The target, a DUF2294 domain-containing protein from Leptolyngbyaceae: MTGSTPTFGQVERTLSQRILALYRAQTGHRLERVTSQIVDHKIVIVLENSVTQPEQLLLGNGKEELAEEIHENLNAVIQPQIRELIEEVVGVSVIDLLSDAKLDTERTGFIALLAEAPRLGDRSGANKNHESRKVS

The starting binder, a 120-residue nanobody: QVQLVETGGGLVQAGGSLRLSCAASGNIFLNRNMGWFRQAPGKQRELVAAIDVYGSTWYADSVKGRFTISRDNTKGSVYLQMNSLKPEDTAVYYCAAGERIAPGRYKLYWGRGTQVTVSS

Predicted structure:
Amino acid sequence: MTGSTPTFGQVERTLSQRILALYRAQTGHRLERVTSQIVDHKIVIVLENSVTQPEQLLLGNGKEELAEEIHENLNAVIQPQIRELIEEVVGVSVIDLLSDAKLDTERTGFIALLAEAPRLGDRSGANKNHESRKVS
Amino acid sequence: QVQLVETGGGLVQAGGSLRLSCAASGNIFLNRNMGWFRQAPGKQRELVAAIDVYGSTWYADSVKGRFTISRDNTKGSVYLQMNSLKPEDTAVYYCAAGERIAPGRYKLYWGRGTQVTVSS
């Protein structure tokens, strides 16, 4: 028996929550916020406060190049897992995953390009007040 | 002013263990990431281990599995348990506390250091 198709908002919230948990599991670091937004065939994801504790201490010690190297190595570990997570949560293949980070503003961004637009929320969000029925 | 005072250094044979302690004075310990750096003769100071206020840890590859960082927020102390010590671990060990002064910009408060010497 199938359940209802999730809405874009539900999937976006699930994705943000799962990414936050993934980042913490991989780095031990708590992001301040993850926002995710699906737009047509793309997903935009922003991580706030994405500089981890070793990177922060290295920046404070004037070792910016080493902090950047650690951040890049972290991203290399995380990116395949982000891709897999998106495919699991959204239900479509990711054909490309772009990313960049800025240590001076402590943000990391991802843009996922999808093979097709996700089939979400196409049941009308309750055109049934009593029970007429056409979520379909 | 923040003062950090390291104790617990000394001479130990290879394979031995030491436990370093770092006591912070004042209230600067709150909400700060703490770390242990080390500096061997003729080398630059390197980060060895880090711990945030929630207890999440990070270790340099050279010490992973042998060193454990911990903190006691009630006492304002951070610790470094060093096991399976090697002569390469010989260095002055420094406790550090990080303060975020702006996005992406951090100031470190340093202890005076404690000498660890590992003989073979």
């Amino acid at each position: 028996m199938t359940g209802s198709t999730p809405t874009f908002g539900q999937v976006e919230r699930t994705l943000s929550q799962r990414i936050l948990a993934l980042y913490r599991a991989q780095t031990g670091h708590r992001l301040e916020r993850v926002t995710s937004q699906i737009v047509d065939h793309k997903i935009v994801i922003v991580l706030e406060n994405s500089v981890t504790q070793p990177e922060q201490l290295l920046l404070g010690n004037g070792k910016e190049e080493l902090a950047e190297e650690i951040h890049e190595n972290l991203n290399a570990v995380i990116q395949p897992q982000i891709r897999e997570l998106i495919e699991e949560v959204v239900g479509v293949s990711v054909i490309d995953l772009l990313s960049d980070a800025k240590l001076d503003t402590e943000r990391t961004g991802f843009i996922a390009l999808l093979a097709e637009a996700p089939r979400l929320g196409d049941r009308s969000g309750a055109n049934k007040n009593h029970e007429s029925r056409k979520v379909s | 002013q923040v003062q950090l005072v390291e104790t617990g250094g000394g001479l130990v044979q290879a394979g031995g263990s030491l436990r370093l302690s770092c006591a912070a004075s004042g209230n600067i310990f709150l909400n700060r990431n703490m770390g242990w750096f080390r500096q061997a003769p003729g080398k630059q100071r390197e980060l060895v281990a880090a711990i945030d206020v929630y207890g999440s840890t990070w270790y340099a590859d050279s010490v992973k599995g042998r060193f454990t960082i911990s903190r006691d927020n009630t006492k304002g102390s951070v610790y470094l348990q060093m096991n399976s010590l090697k002569p390469e671990d010989t260095a002055v060990y420094y406790c550090a506390a990080g303060e975020r002064i702006a996005p992406g910009r951090y100031k470190l408060y340093w202890g005076r250091g404690t000498q660890v010497t590992v003989s073979s």

The site is largely helical. Target Pro54, Leu57 and Leu58 form a hydrophobic patch against the binder's framework, with polar Gln53 and Gln56 alongside. The binder's CDR2 reaches the target loop at Gly28 and Arg30, and CDR3 reaches Glu106 on a target strand. Numbering is sequential along each chain and follows no antibody scheme. All structures and outcomes here are computed predictions, untested by experiment. Each variant is built on, and compared with, the incumbent, the best design so far.

Glycine 35 to methionine, in CDR1, greatly reduces predicted binding. The glycine only grazes target Leu57, and the variant has no reliable bound structure. There may be too little room here for a long side chain.

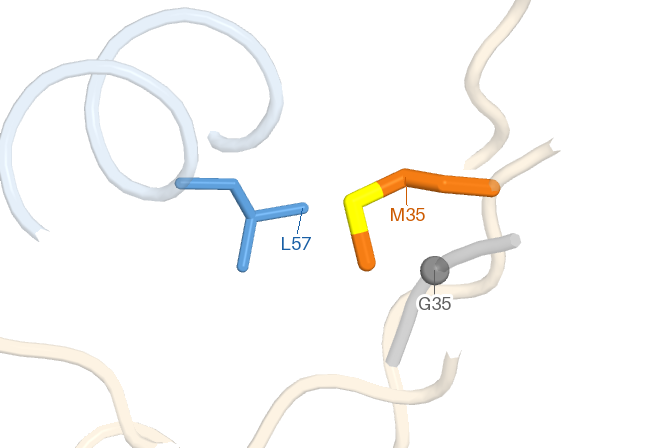
Glycine 35 to methionine near target Leu57, with the old side chain gray, the new one orange and the target blue. These views use one predicted model apiece and draw its polar contacts as dashes; the text follows the consensus of the predictions, so the two can differ.

Tyrosine 106 to phenylalanine, in CDR3, improves predicted binding. The ring gives up its hydrogen bond to target Glu106, still rests on target Gln56 and Leu59, and adds Val51. Nonpolar packing seems to be worth more here than the hydroxyl, which is costly to strip of water. This variant becomes the incumbent.

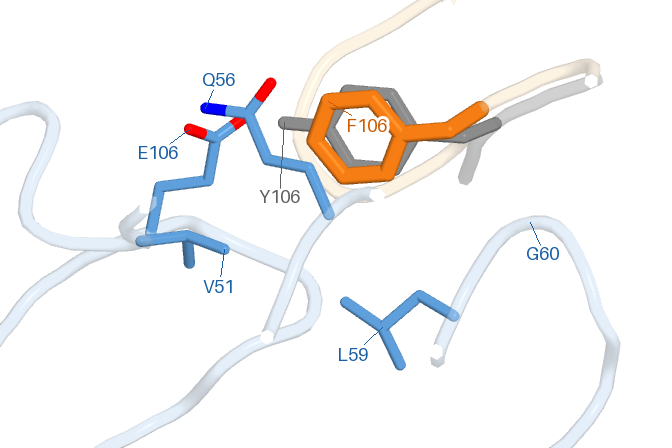
Tyrosine 106 to phenylalanine among target Val51, Gln56, Leu59 and Glu106.

Alanine 50 to valine in CDR2, with arginine 100 to serine and leucine 108 to alanine in CDR3, is predicted to be very harmful. No dependable complex emerges. Serine cannot replace the salt bridge from Arg100 to target Glu106, and alanine offers less than leucine to target Leu57, Gly60 and Asn61. Either loss, or crowding by valine, could be responsible.

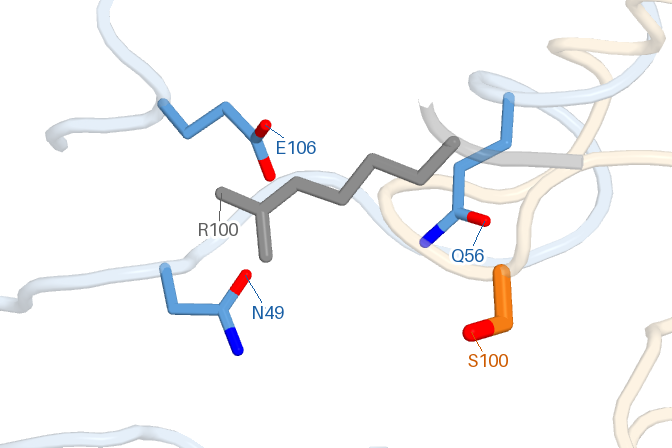
Arginine 100 to serine, laid onto the incumbent's pose, near target Asn49, Gln56 and Glu106.

With alanine 50 to aspartate, proline 103 to serine and phenylalanine 106 to isoleucine, predicted binding falls sharply. The binder's placement becomes uncertain. Aspartate would put a charge near target Pro54 and Leu57, serine may loosen CDR3, and isoleucine lacks the flat ring that lay against target Gln56 and Leu59. Their effects cannot be separated.

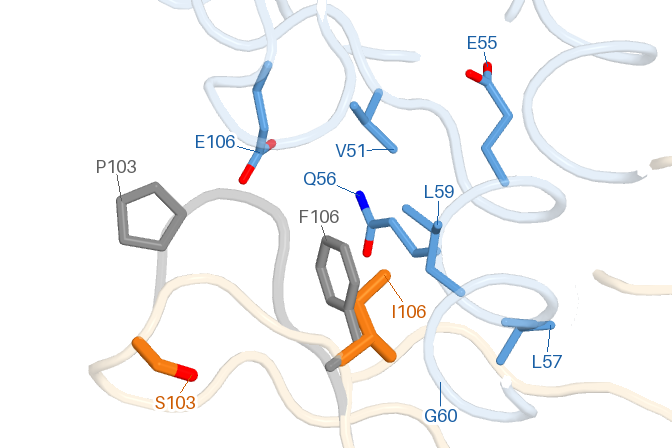
Phenylalanine 106 to isoleucine and proline 103 to serine, overlaid on the incumbent's pose, with target Val51, Gln56, Leu59 and Glu106.

Tryptophan 58 to isoleucine, in CDR2, is predicted to do great harm. The indole lies against target Pro54 and Ile70, and without it no convincing complex forms. Hydrophobicity alone appears insufficient, and the breadth of the ring system probably matters.

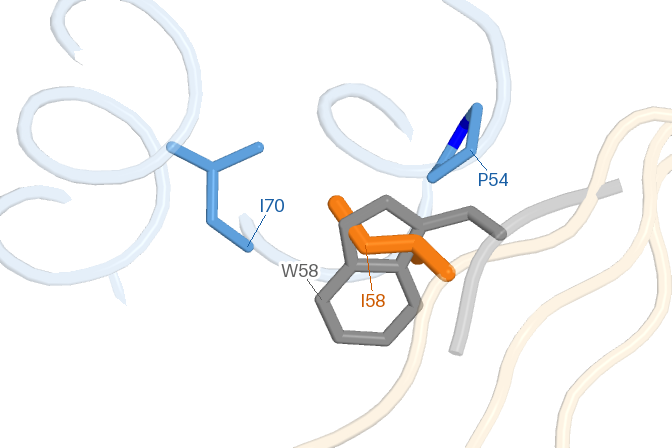
Tryptophan 58 to isoleucine beside target Pro54 and Ile70.

Aspartate 52 to arginine and serine 56 to tyrosine, both in CDR2, together with leucine 108 to glutamine, strongly reduce predicted binding. In the incumbent, Asp52 sits against target Gln53 and Ser56 hydrogen bonds to the backbone of target Thr27. The variant has no trustworthy pose. A long arginine might crowd Gln53, and polar glutamine seems a poor partner for target Leu57, but neither is tested alone.

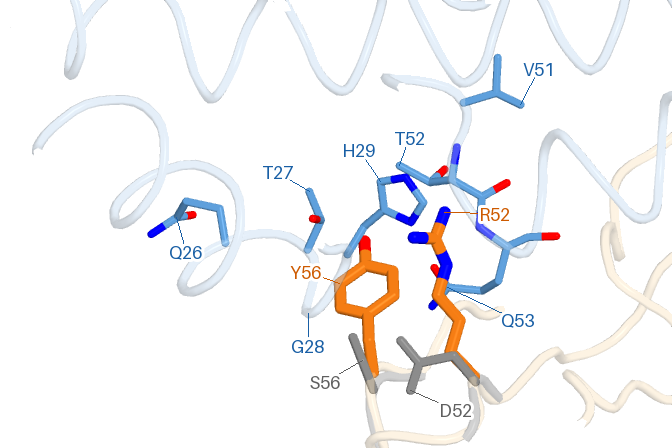
Serine 56 to tyrosine and aspartate 52 to arginine, placed on the incumbent's pose, near target Thr27, Gly28 and Gln53.

Predicted binding is much reduced by tryptophan 58 to tyrosine, glycine 98 to tyrosine in CDR3, and phenylalanine 106 back to tyrosine. The binder finds no settled position. The reversion undoes an earlier gain, the ring facing target Pro54 and Ile70 shrinks, and bulk appears where glycine just brushed target Leu57. All of these may contribute.

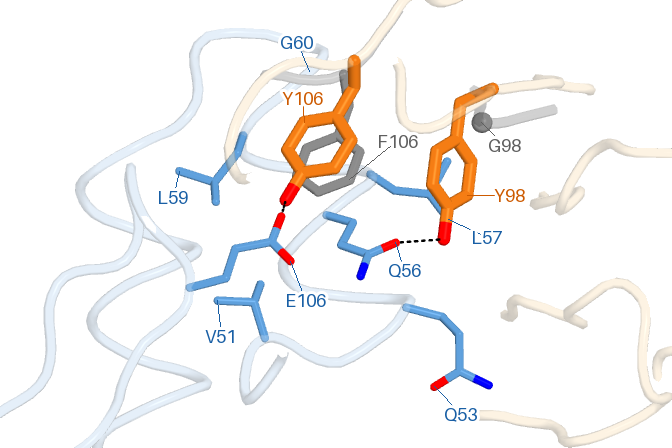
Phenylalanine 106 to tyrosine and glycine 98 to tyrosine around target Gln56, Leu57, Leu59 and Glu106.

Methionine 34 to threonine, in CDR1, leaves predicted binding essentially unchanged. Both residues make only glancing contact with target Leu57. Elsewhere, binder Ser56 shifts its hydrogen bond from the backbone of target Thr27 to that of Gly28, and binder Trp58 loses touch with target Ile70, at no evident net cost. The incumbent stays.

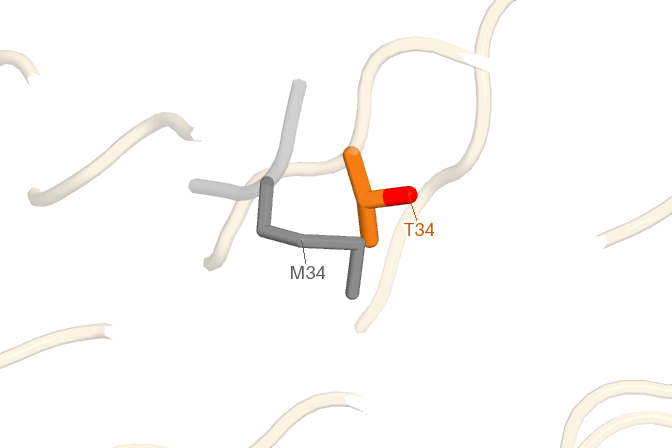
Methionine 34 to threonine, with no target residue close enough to be drawn.

Asparagine 33 to alanine, in CDR1, with alanine 50 to phenylalanine, is predicted to be highly harmful. No reliable binding mode remains. Alanine cannot make the asparagine's hydrogen bond to target Gln56, while phenylalanine may overfill the space facing target Gln53, Pro54 and Leu57.

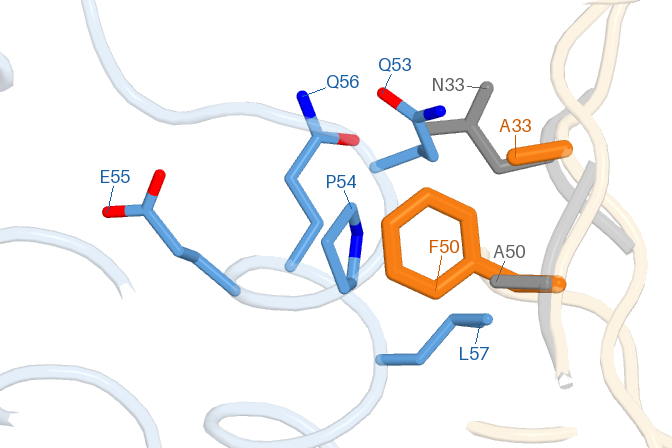
Asparagine 33 to alanine and alanine 50 to phenylalanine, laid onto the incumbent's pose, near target Gln53, Pro54, Gln56 and Leu57.

Glycine 104 to aspartate and leucine 108 to isoleucine, both in CDR3, lower predicted binding by a wide margin. The modelled complex is again unreliable. The glycine's backbone hydrogen bonds to target Glu106, which could repel an aspartate. Isoleucine branches closer to the backbone than leucine and may fit the target helix less well.

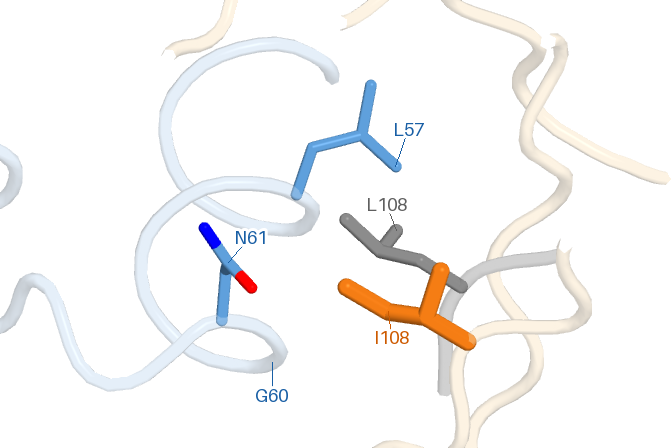
Leucine 108 to isoleucine against target Leu57, Gly60 and Asn61.

Aspartate 52 to asparagine with threonine 57 to proline, both in CDR2, greatly improves predicted binding. Asn52 stays against target Gln53 and gains a hydrogen bond to the backbone of target Gly28, plausibly because an amide can donate where a carboxylate cannot. Pro57, like the threonine, hardly meets the target but may stiffen the loop. Binder Ala50 now settles against target Gln53, while binder Ser56 loses its bond to target Thr27. The credit belongs to the pair, and both are carried into the new incumbent.

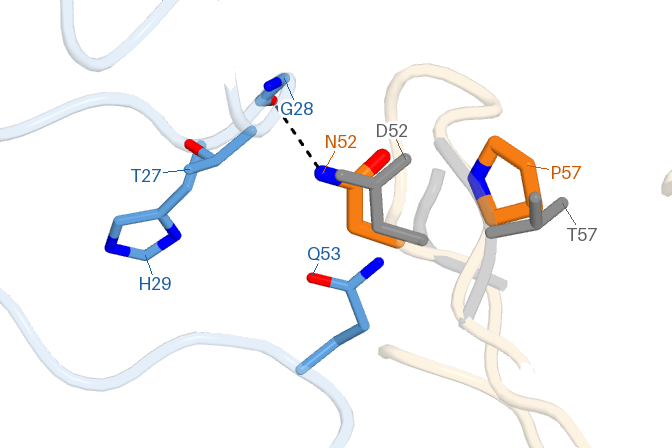
Aspartate 52 to asparagine and threonine 57 to proline near target Thr27, Gly28, His29 and Gln53.

Arginine 100 to glutamine with alanine 102 to tyrosine, in CDR3, brings a large reduction in predicted binding. The incumbent's arginine hydrogen bonds to target Asn49 as well as pairing with Glu106, and the variant cannot be placed with confidence. The missing charge is a plausible cause, though the bulky tyrosine near target Glu106 may also interfere.

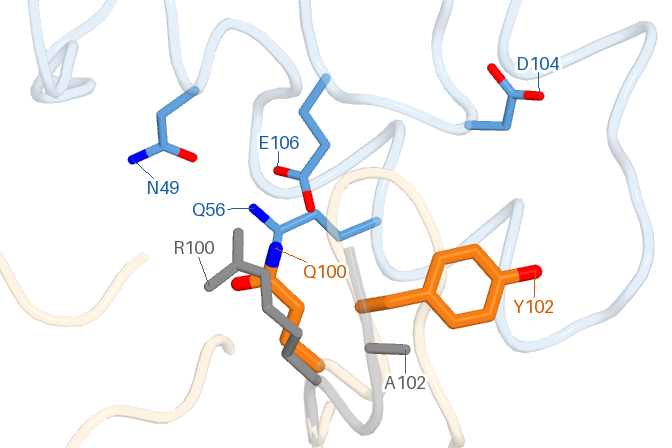
Arginine 100 to glutamine and alanine 102 to tyrosine, overlaid on the incumbent's pose, with target Asn49, Asp104 and Glu106.

Glycine 98 to tyrosine with proline 103 to leucine is predicted to be severely harmful. Tyr98 gains contact with target Gln56 and a hydrogen bond to Glu106, and Leu103 reaches target Thr105. However, binder Phe106 leaves target Gln56, and the backbone of binder Gly104 trades target Glu106 for Asp104. The new contacts seem to come at the price of a better CDR3 arrangement.

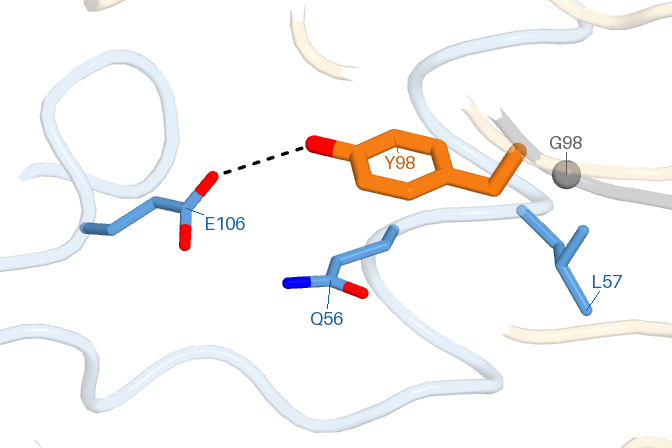
Glycine 98 to tyrosine near target Gln56, Leu57 and Glu106.

For asparagine 33 to histidine with leucine 108 to alanine, predicted binding is far weaker. Histidine preserves the hydrogen bond to target Gln56, but alanine touches only target Gly60, giving up Leu57 and Asn61. Binder Leu47 also loses target Leu57, and the hydrogen bonds from binder Gln44 and Arg100 to target Lys63 and Asn49 disappear, although binder Phe106 gains some packing. This suggests the shortened residue 108 as the cause, without isolating it.

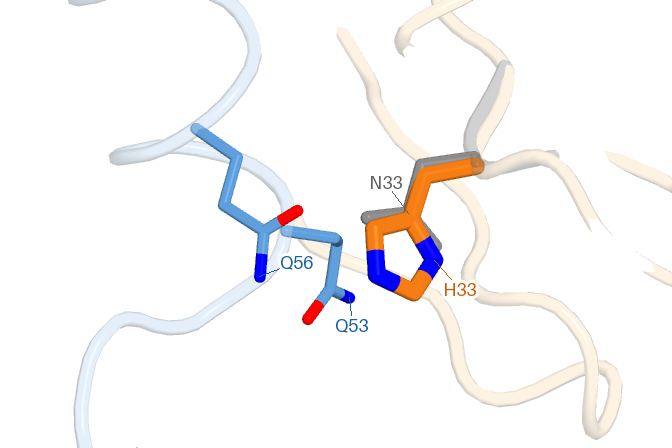
Asparagine 33 to histidine beside target Gln53 and Gln56.

Serine 56 to phenylalanine is predicted to be harmless, with no clear gain. The ring adds packing on target Thr27, while the contact with target Gly28 and the backbone hydrogen bond to Gln53 persist. That bond needs no particular side chain, which may explain the tolerance. The incumbent is retained.

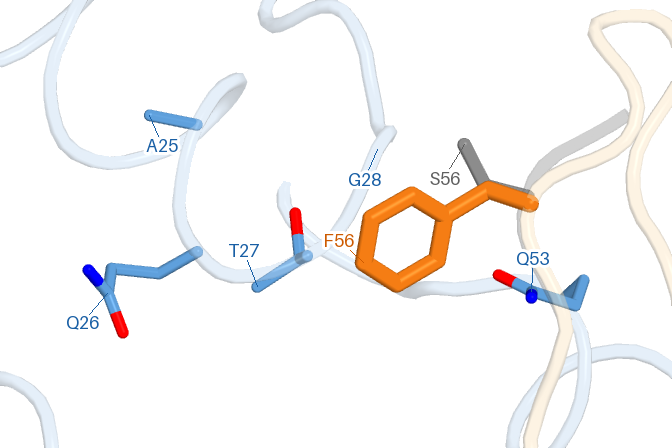
Serine 56 to phenylalanine near target Thr27, Gly28 and Gln53.

Leucine 108 to lysine, on its own, reduces predicted binding drastically. No credible complex is left. The leucine covers target Leu57, Gly60 and Asn61, a surface that probably rewards a close nonpolar fit and offers no acid to compensate a positive charge.

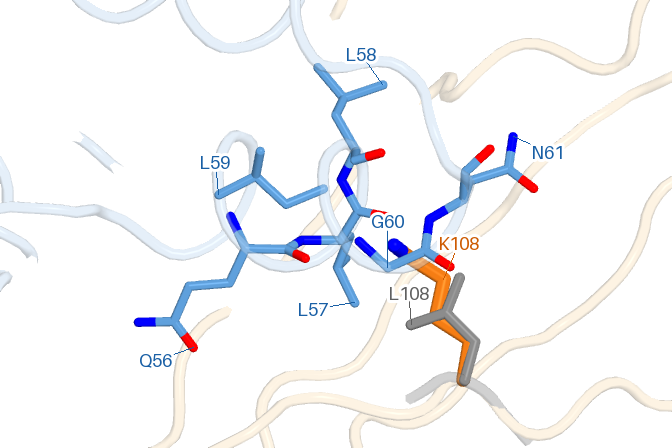
Leucine 108 to lysine, placed on the incumbent's pose, against target Leu57, Gly60 and Asn61.

Tyrosine 54 to aspartate in CDR2, serine 56 to phenylalanine and glycine 98 to alanine are together predicted to be helpful. Where tyrosine leaned on target Arg30, aspartate forms salt bridges with Arg24 and Arg30. Phe56 again lies on target Thr27 and Gly28, and Ala98 only skims target Leu57. Since Phe56 alone was neutral, charge pairing is the likeliest source of the gain, though alanine may contribute. All three pass into the new incumbent.

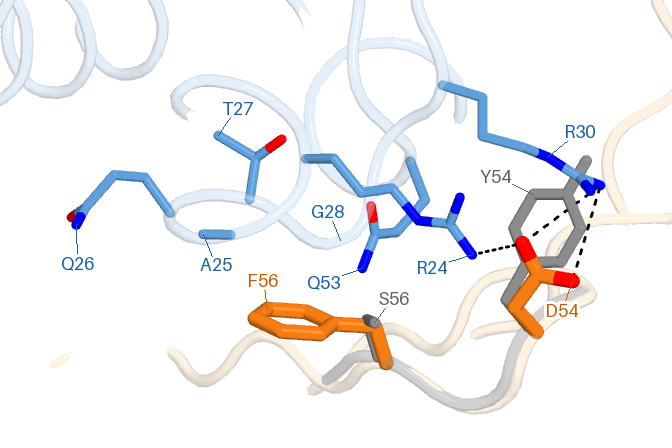
Serine 56 to phenylalanine and tyrosine 54 to aspartate with target Arg24, Thr27, Gly28 and Arg30.

Asparagine 33 to arginine with valine 53 to leucine, in CDR2, cuts predicted binding heavily. Arginine still meets target Gln53 and hydrogen bonds to Gln56, and neither valine nor leucine touches the target consistently. The contacts do not explain this loss.

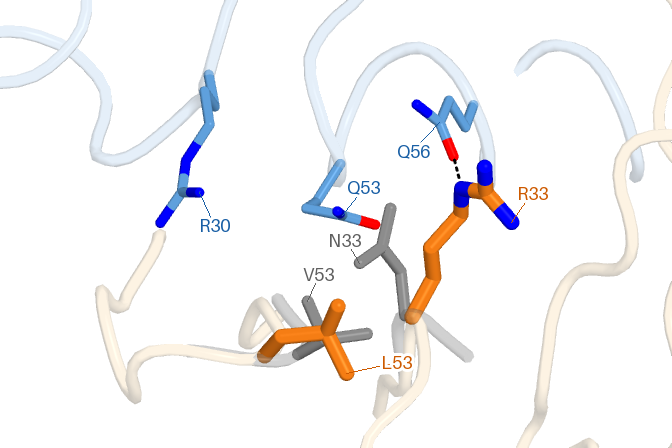
Asparagine 33 to arginine and valine 53 to leucine near target Arg30, Gln53 and Gln56.

The best design overall carries Asn52, Asp54, Phe56, Pro57, Ala98 and Phe106. Its predicted binding is greatly improved over the start, and its interface is modelled with confidence.

The final sequence: QVQLVETGGGLVQAGGSLRLSCAASGNIFLNRNMGWFRQAPGKQRELVAAINVDGFPWYADSVKGRFTISRDNTKGSVYLQMNSLKPEDTAVYYCAAAERIAPGRFKLYWGRGTQVTVSS

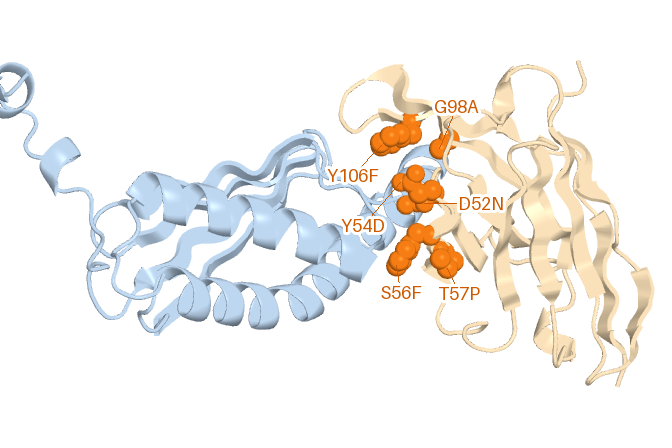
The final complex, target in pale blue and binder in pale orange, with side chains that differ from the start as orange spheres.

Against this target, the predictions favor close nonpolar packing on the helical surface. Binder Trp58 supplies a broad ring for target Pro54 and Ile70, Leu108 fits target Leu57, Gly60 and Asn61, and phenylalanine does better than tyrosine at binder position 106, against target Gln56 and Leu59. Framework Phe37, Leu47 and Trp110 complete this face, though they are never varied.

Around it, the predictions favor matched polar partners: binder Arg100 for target Glu106 and Asn49, Asp54 for target Arg24 and Arg30, Asn52 for the backbone of target Gly28, and Asn33 for target Gln56. Evidence for these comes from combined substitutions, as it does for Pro57, for keeping Pro103 and Gly104, and for small residues at binder positions 50 and 98. Binder positions 34 and 56 tolerate the substitutions tested alone. The clearest things to avoid are a long side chain at binder position 35, loss of the indole at 58, and a positive charge at 108.